Nanobody mutations against a macroglobulin domain-containing protein

The target is a macroglobulin domain-containing protein from Ktedonobacterales.

Target sequence: MPEVPKYRCGAWTSTSAPGAYGSITIYAKLTKDVTGVSGAMAQAVIHFKDSDVTLDARPVSDAGGYVNFALPLQGRQPRLSAATIDINFSVQGQTVHCSQAFFTPQ

Starting nanobody (both chains numbered sequentially, with no antibody scheme): QVQLQESGGGLVQAGGSLRLSCAASGTIVSGYQMGWYRQAPGKERELVAGIDSEGNTAYADSVKGRFTISRDNAKNTVYLQMNSLKPEDTAVYYCAVLLFSEGRPPEGFFYWGQGTQVTVSS

All the structures and binding effects below are predicted by computation, and none has been measured.

1. Predicted binding after E107D is about the same as for the starting design, our first template. In the binder's CDR3, E107 only grazes target Y66, and the shorter aspartate grazes target K29 and Y66. The charge is unchanged and neither acid makes a firm contact, which probably explains the tie. The template keeps E107.

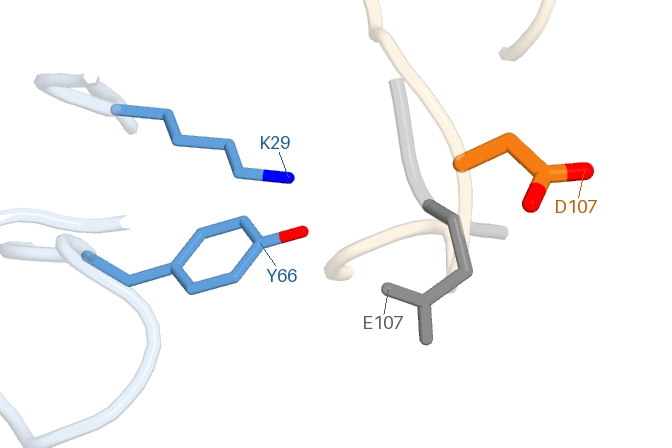
E107D near target K29 and Y66, with the old side chain gray, the new one orange and target residues blue. Only one of the repeated predictions is pictured each time, with dashes for its possible hydrogen bonds; the text counts only contacts that most of the models share.

2. The G103V+P105Y candidate is built from the template, and it is predicted to be a far weaker binder. Neither CDR3 residue has a steady target contact beforehand, and afterward the complex cannot be placed reliably. Glycine and proline both shape loops, so replacing them may distort CDR3, but the blame can't be divided here. Both mutations are dropped.

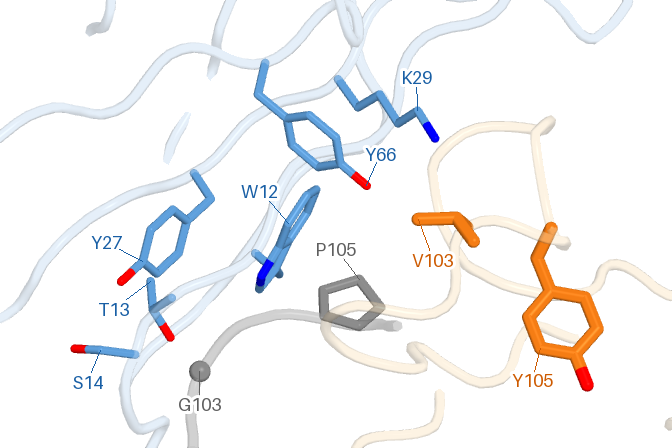
G103V+P105Y laid onto the template's pose, with target W12, T13, S14, Y27, K29 and Y66.

3. If the binder is given R104Y, it is expected to bind the target worse. This CDR3 arginine has no lasting hold on the target, yet the tyrosine version yields no trustworthy binding mode. The contacts don't explain the loss, and R104 stays.

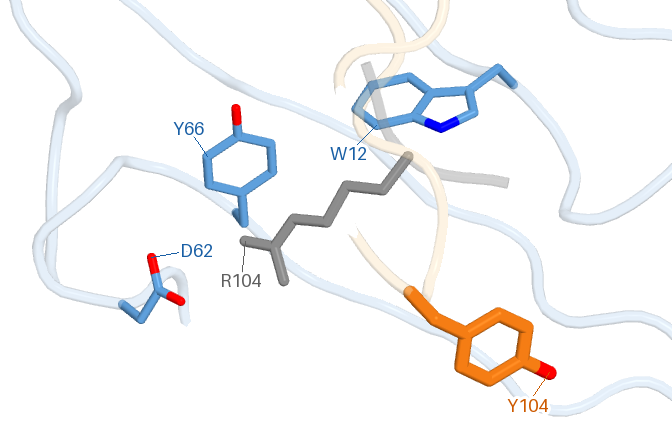
R104Y laid onto the template's pose, with target W12, D62 and Y66.

4. Modelled binding after A58V is stronger. The binder's A58, in CDR2, rests against target F102, and valine keeps that contact while also reaching target A82 in a nearby loop. Its extra methyl groups appear to fill spare room on a hydrophobic patch. This candidate becomes the template.

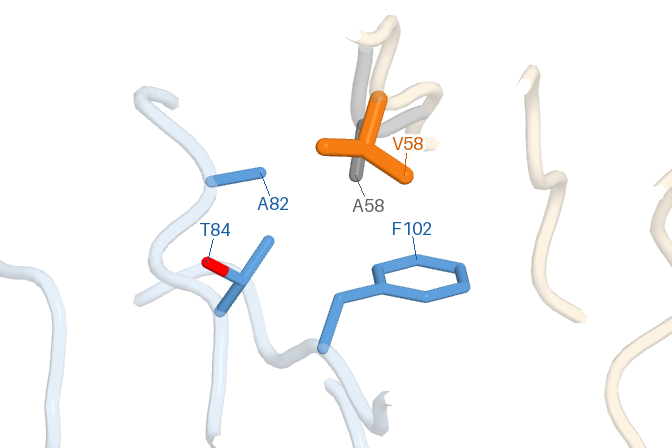
A58V with target A82, T84 and F102.

5. The D52A candidate comes out as a much weaker binder in the prediction. In CDR2, D52 hydrogen-bonds to target S16 and lies against both S16 and F102, whereas alanine only brushes them. Binder E54 picks up a hydrogen bond to S16, but that seems a poor substitute for a polar group fitted closely against this target loop. D52 stays.

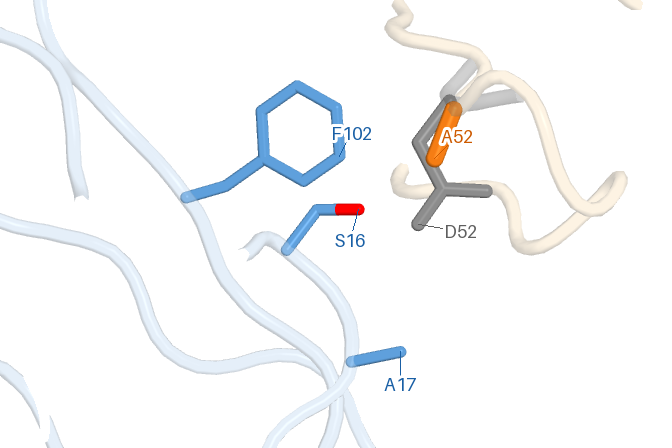
D52A with target S16, A17 and F102.

6. Given F110G, the binder is predicted to bind about as well as before. The CDR3 phenylalanine covers target G10, A11 and S99, while glycine makes no steady contact, and the pose shifts. Binder L98 and F100 leave target W12, and binder P106 leaves target Y27. In exchange, binder G103 makes a backbone hydrogen bond to target Y27, and binder R104 forms a salt bridge with target D62 and leans on target Y66. The tie probably reflects compensation, so it doesn't show that the ring is idle. The template keeps F110.

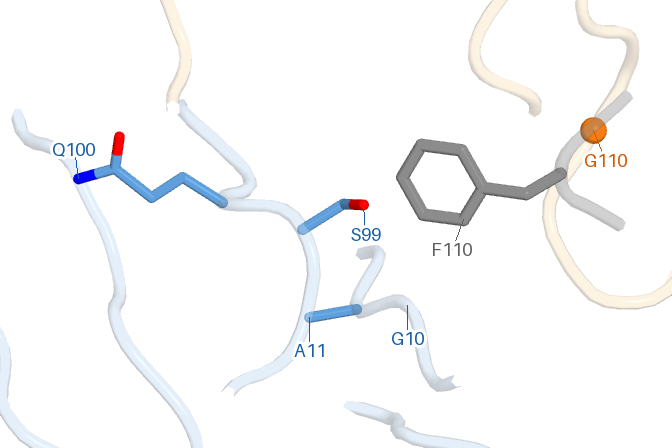
F110G with target G10, A11, S99 and Q100.

7. Predicted binding after Q33L is far weaker. In the template, this CDR1 glutamine lies against target F102 and hydrogen-bonds to its backbone. With leucine, no dependable pose emerges. A wholly nonpolar side chain may be a poor match for a spot so near the target's polar backbone, and the mutation is discarded.

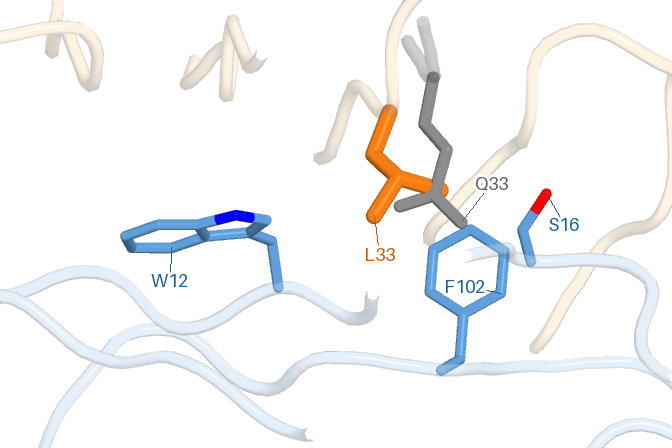
Q33L with target W12, S16 and F102.

8. The Q33R candidate, built from the same template, is also expected to bind far more weakly. Glutamine's contacts with target F102 again give way to an uncertain pose. Arginine can donate hydrogen bonds, so polarity alone is apparently not enough, and its length or charge may be the trouble. Q33 stays.

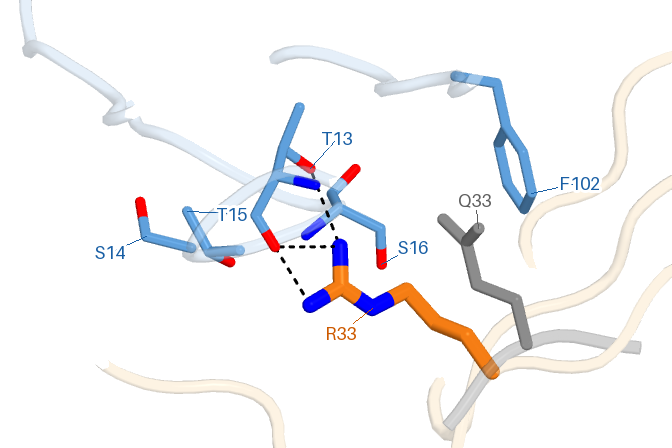
Q33R with target T13, S14, T15, S16 and F102.

9. If the binder is given P106E, it is predicted to bind the target better. Proline and glutamate both sit against target Y27, so the visible change is next door in CDR3: binder P105 gains a backbone hydrogen bond to target W12 and settles against target S14. The glutamate forms no salt bridge, which suggests that removing the proline ring lets the loop seat better. This is the new template.

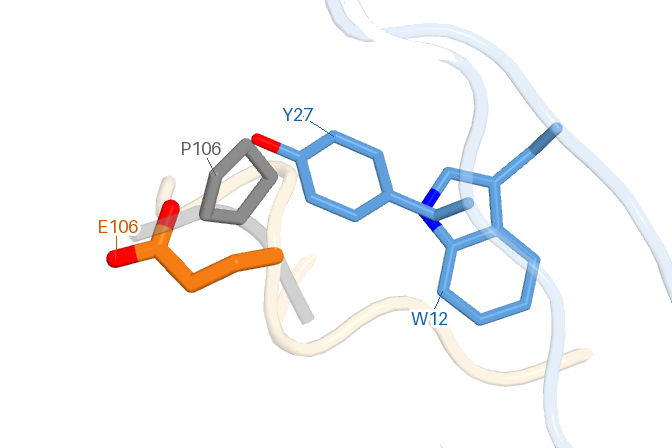
P106E with target W12 and Y27.

10. Computed binding after F109E is essentially unchanged. In this template, CDR3's F109 has no steady partner on the target. Glutamate lies along target K29, forms a salt bridge with it and hydrogen-bonds to target Y66. That looks attractive, but the cost of pulling charged groups out of water may cancel the gain. The template keeps F109.

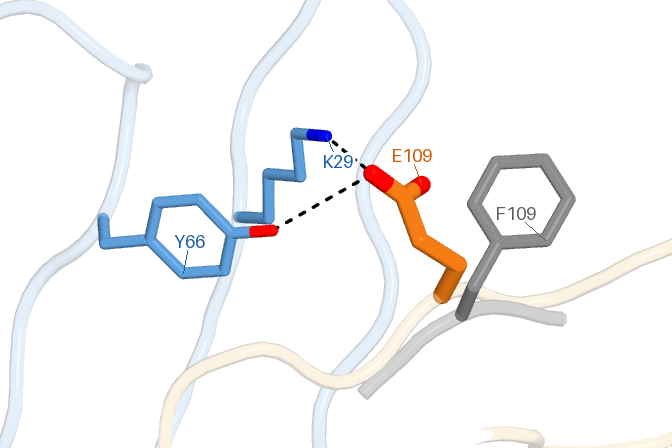
F109E with target K29 and Y66.

11. The Q33T candidate is predicted to be neither stronger nor weaker than the template. By now the binder's Q33 simply rests on target F102, without its earlier hydrogen bond, and threonine does the same. Given the leucine and arginine results, this CDR1 site seems to accept polar, uncharged side chains. The template is unchanged.

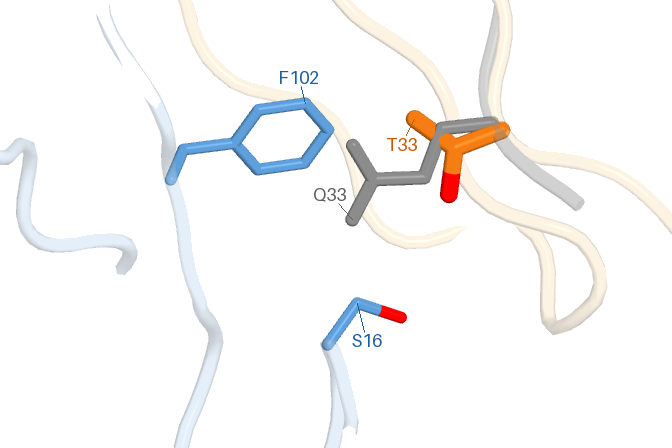
Q33T with target S16 and F102.

12. With Q33T+F110W, the binder is predicted to bind better. Binder T33 keeps the contact with target F102. In CDR3, F110 lies on target G10 and A11, while tryptophan stays on G10 and hydrogen-bonds to the A11 backbone. Binder P105 loses touch with target S14. Since Q33T alone is neutral on the same template, F110W is the likelier source of the gain, though it is not tested alone. A target glycine leaves room for a flat ring, and the indole offers an NH that phenylalanine lacks. Both mutations enter the template.

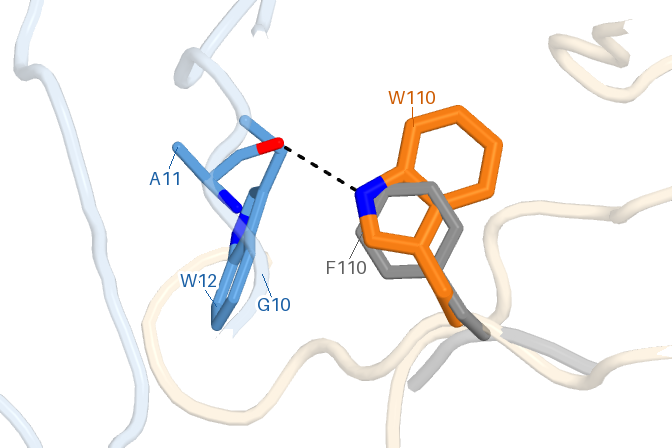
F110W with target G10, A11 and W12.

13. Predicted binding after V58P is far weaker. Proline touches target A82 and F102 just as valine does, so the local contacts don't explain the drop. Elsewhere, binder F100 loses target W12, while binder L47 gains contacts with target Q100 and F102, and binder P105 regains target S14. Binder R45 also moves away from the like-charged target R8. Proline has no backbone NH and may strain this end of CDR2. V58 stays.

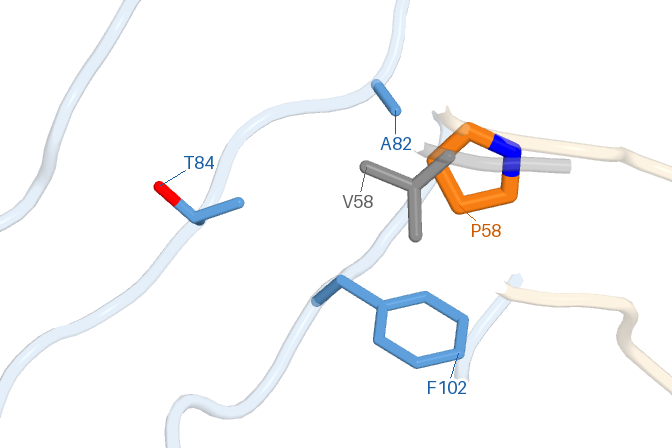
V58P with target A82, T84 and F102.

14. The N56H candidate is modelled as a much weaker binder than the template. The CDR2 asparagine fits against target T104, whereas histidine loses that contact and only skims target A17 and Q106. New contacts from binder L47 to target F102 and from binder P105 to target Y27 don't rescue it. The ring is probably too bulky to sit where the small amide does, and N56 is kept.

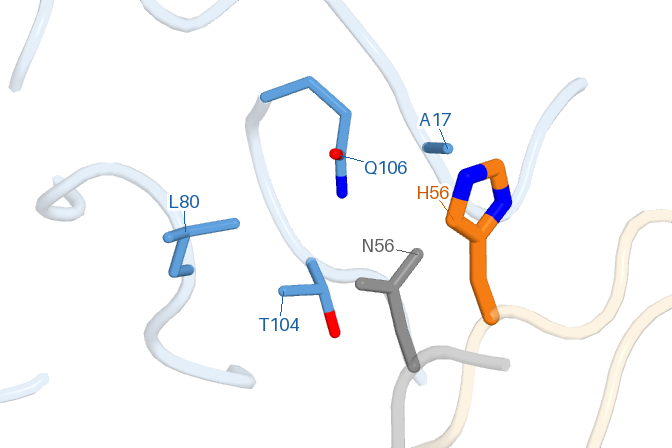
N56H with target A17, L80, T104 and Q106.

15. If the binder is given P105Y alone, it is expected to bind far worse. The backbone hydrogen bond from this CDR3 position to target W12 survives, binder D52 gains contact with target F102, and binder R45 draws away from target R8. None of that explains the loss, though proline may be holding the loop in a useful shape. This mutation could also account for candidate 2, but the template differed there. P105 stays.

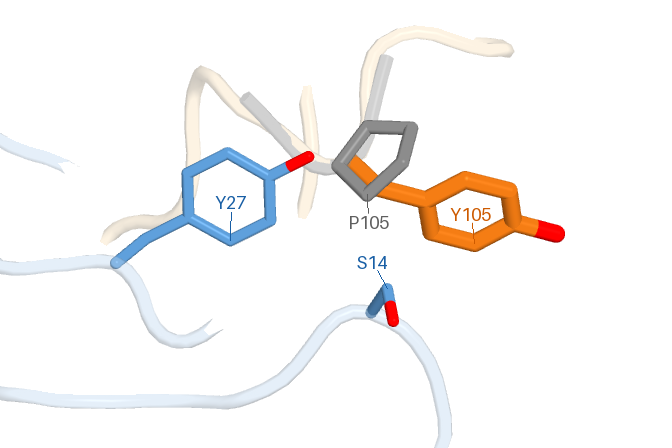
P105Y with target S14 and Y27.

16. Computed binding after G108L is far weaker. The binder's G108, in CDR3, makes a backbone hydrogen bond to target Y66, and with leucine there is no reliable pose to inspect. Glycine may allow a turn or a close approach that a large side chain prevents. The mutation is dropped.

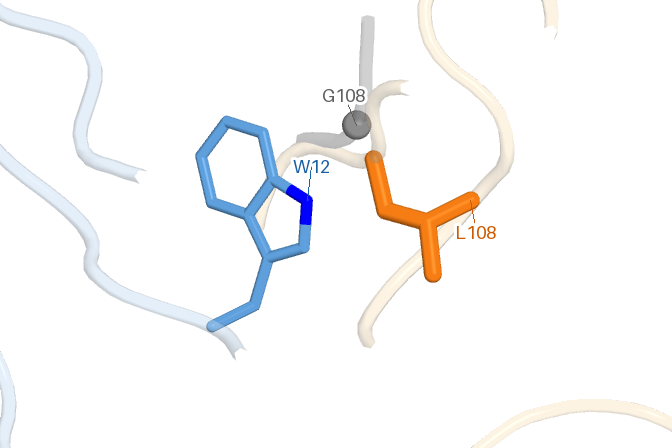
G108L with target W12.

17. The G50S candidate is predicted to be a far weaker binder than the template. G50, in CDR2, makes only glancing contact with target F102, yet serine leaves the docking unresolved. A plausible reading is that the absence of a side chain makes room for the target's ring, so even a small addition crowds it. G50 is kept.

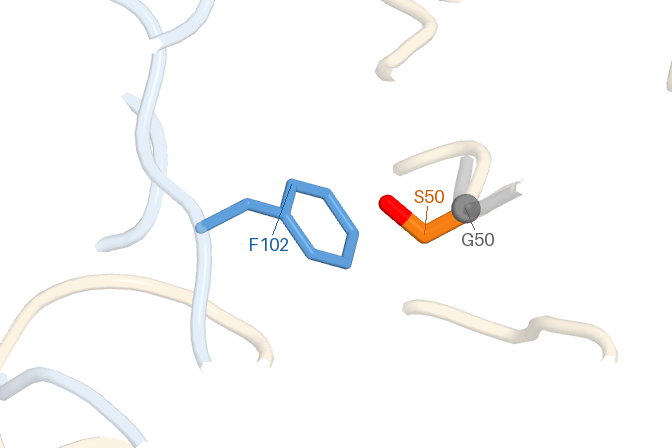
G50S laid onto the template's pose, with target F102.

18. Given D52L, the binder is expected to bind far worse. The CDR2 aspartate lies against target S16 and hydrogen-bonds to it, while the leucine version has no convincing pose. Leucine is close to aspartate in shape but has no polar group. Together with D52A, this points to the hydrogen bond or the charge mattering more than bulk. D52 stays.

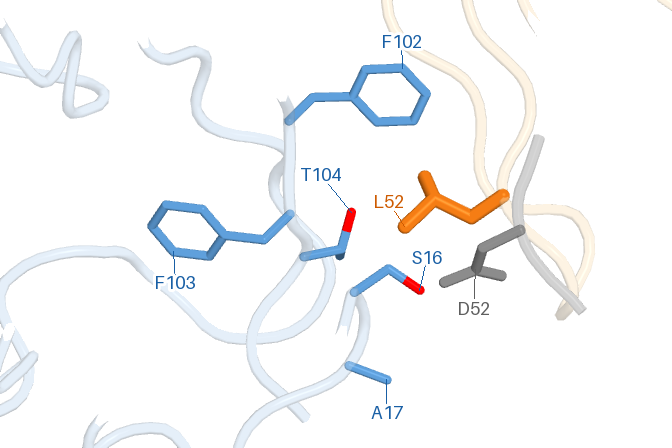
D52L with target S16, A17, F102, F103 and T104.

19. Predicted binding after W110L is far weaker. The CDR3 tryptophan covers target G10 and hydrogen-bonds to the A11 backbone, while leucine does neither and only brushes target S99. Binder P105 gains a contact with target Y27, which doesn't make up the difference. A flat ring seems to suit this spot in the present pose, since the earlier tie with glycine came with a shifted one. W110 stays.

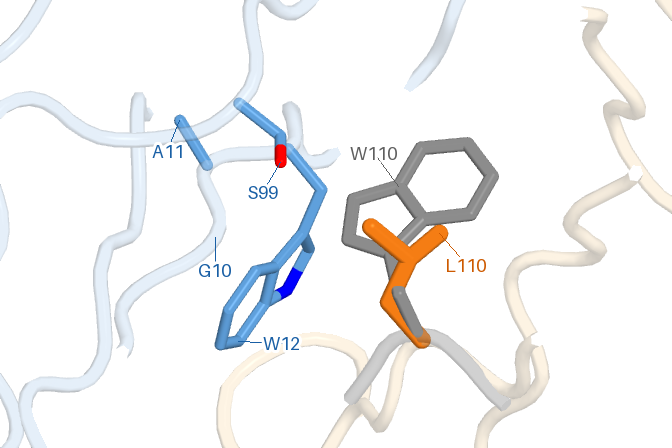
W110L with target G10, A11, W12 and S99.

The best design overall is candidate 12, which carries Q33T+A58V+P106E+F110W. It is predicted to bind far better than the starting nanobody, and its modelled interface is a confident one.

Final sequence: QVQLQESGGGLVQAGGSLRLSCAASGTIVSGYTMGWYRQAPGKERELVAGIDSEGNTVYADSVKGRFTISRDNAKNTVYLQMNSLKPEDTAVYYCAVLLFSEGRPEEGFWYWGQGTQVTVSS

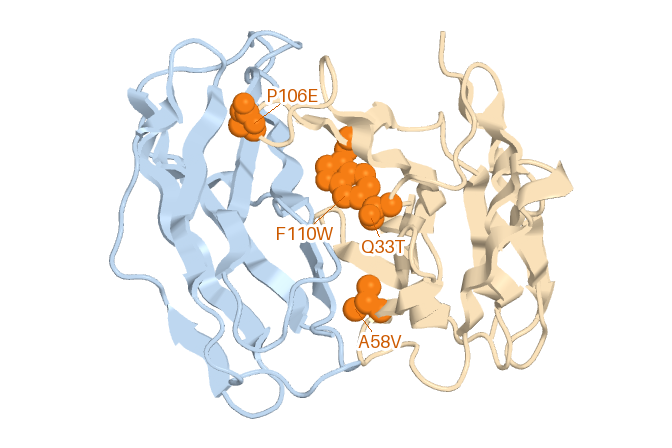
The final complex, with the target pale blue, the binder pale orange and the side chains that differ from the start as orange spheres.

So what does this target want? Around target F102, the predictions favor a close fit from the binder: a small hydrophobic valine at 58, glycine at 50, and neutral, polar threonine or glutamine at 33. Nearby, they favor binder D52 for its hydrogen bond to target S16, and compact N56 against target T104.

In CDR3, they favor tryptophan at 110, covering target G10 and bonding to the A11 backbone, and glutamate over proline at 106, beside target Y27. Binder P105 and G108 supply backbone hydrogen bonds to target W12 and Y66 respectively, while binder L98 and F100 rest on W12. The framework also takes part in the model, with binder Y37, E44, L47 and W112 along target H97, S99 and Q100, though none of these is mutated here.

The predictions argue against leucine or arginine at binder position 33, nonpolar replacements at 52, added bulk at 50, 56 or 108, proline at 58, tyrosine at 104 or 105, and leucine at 110. Positions 107 and 109 tolerate the mutations tried, but even a new salt bridge to target K29 brings no predicted gain.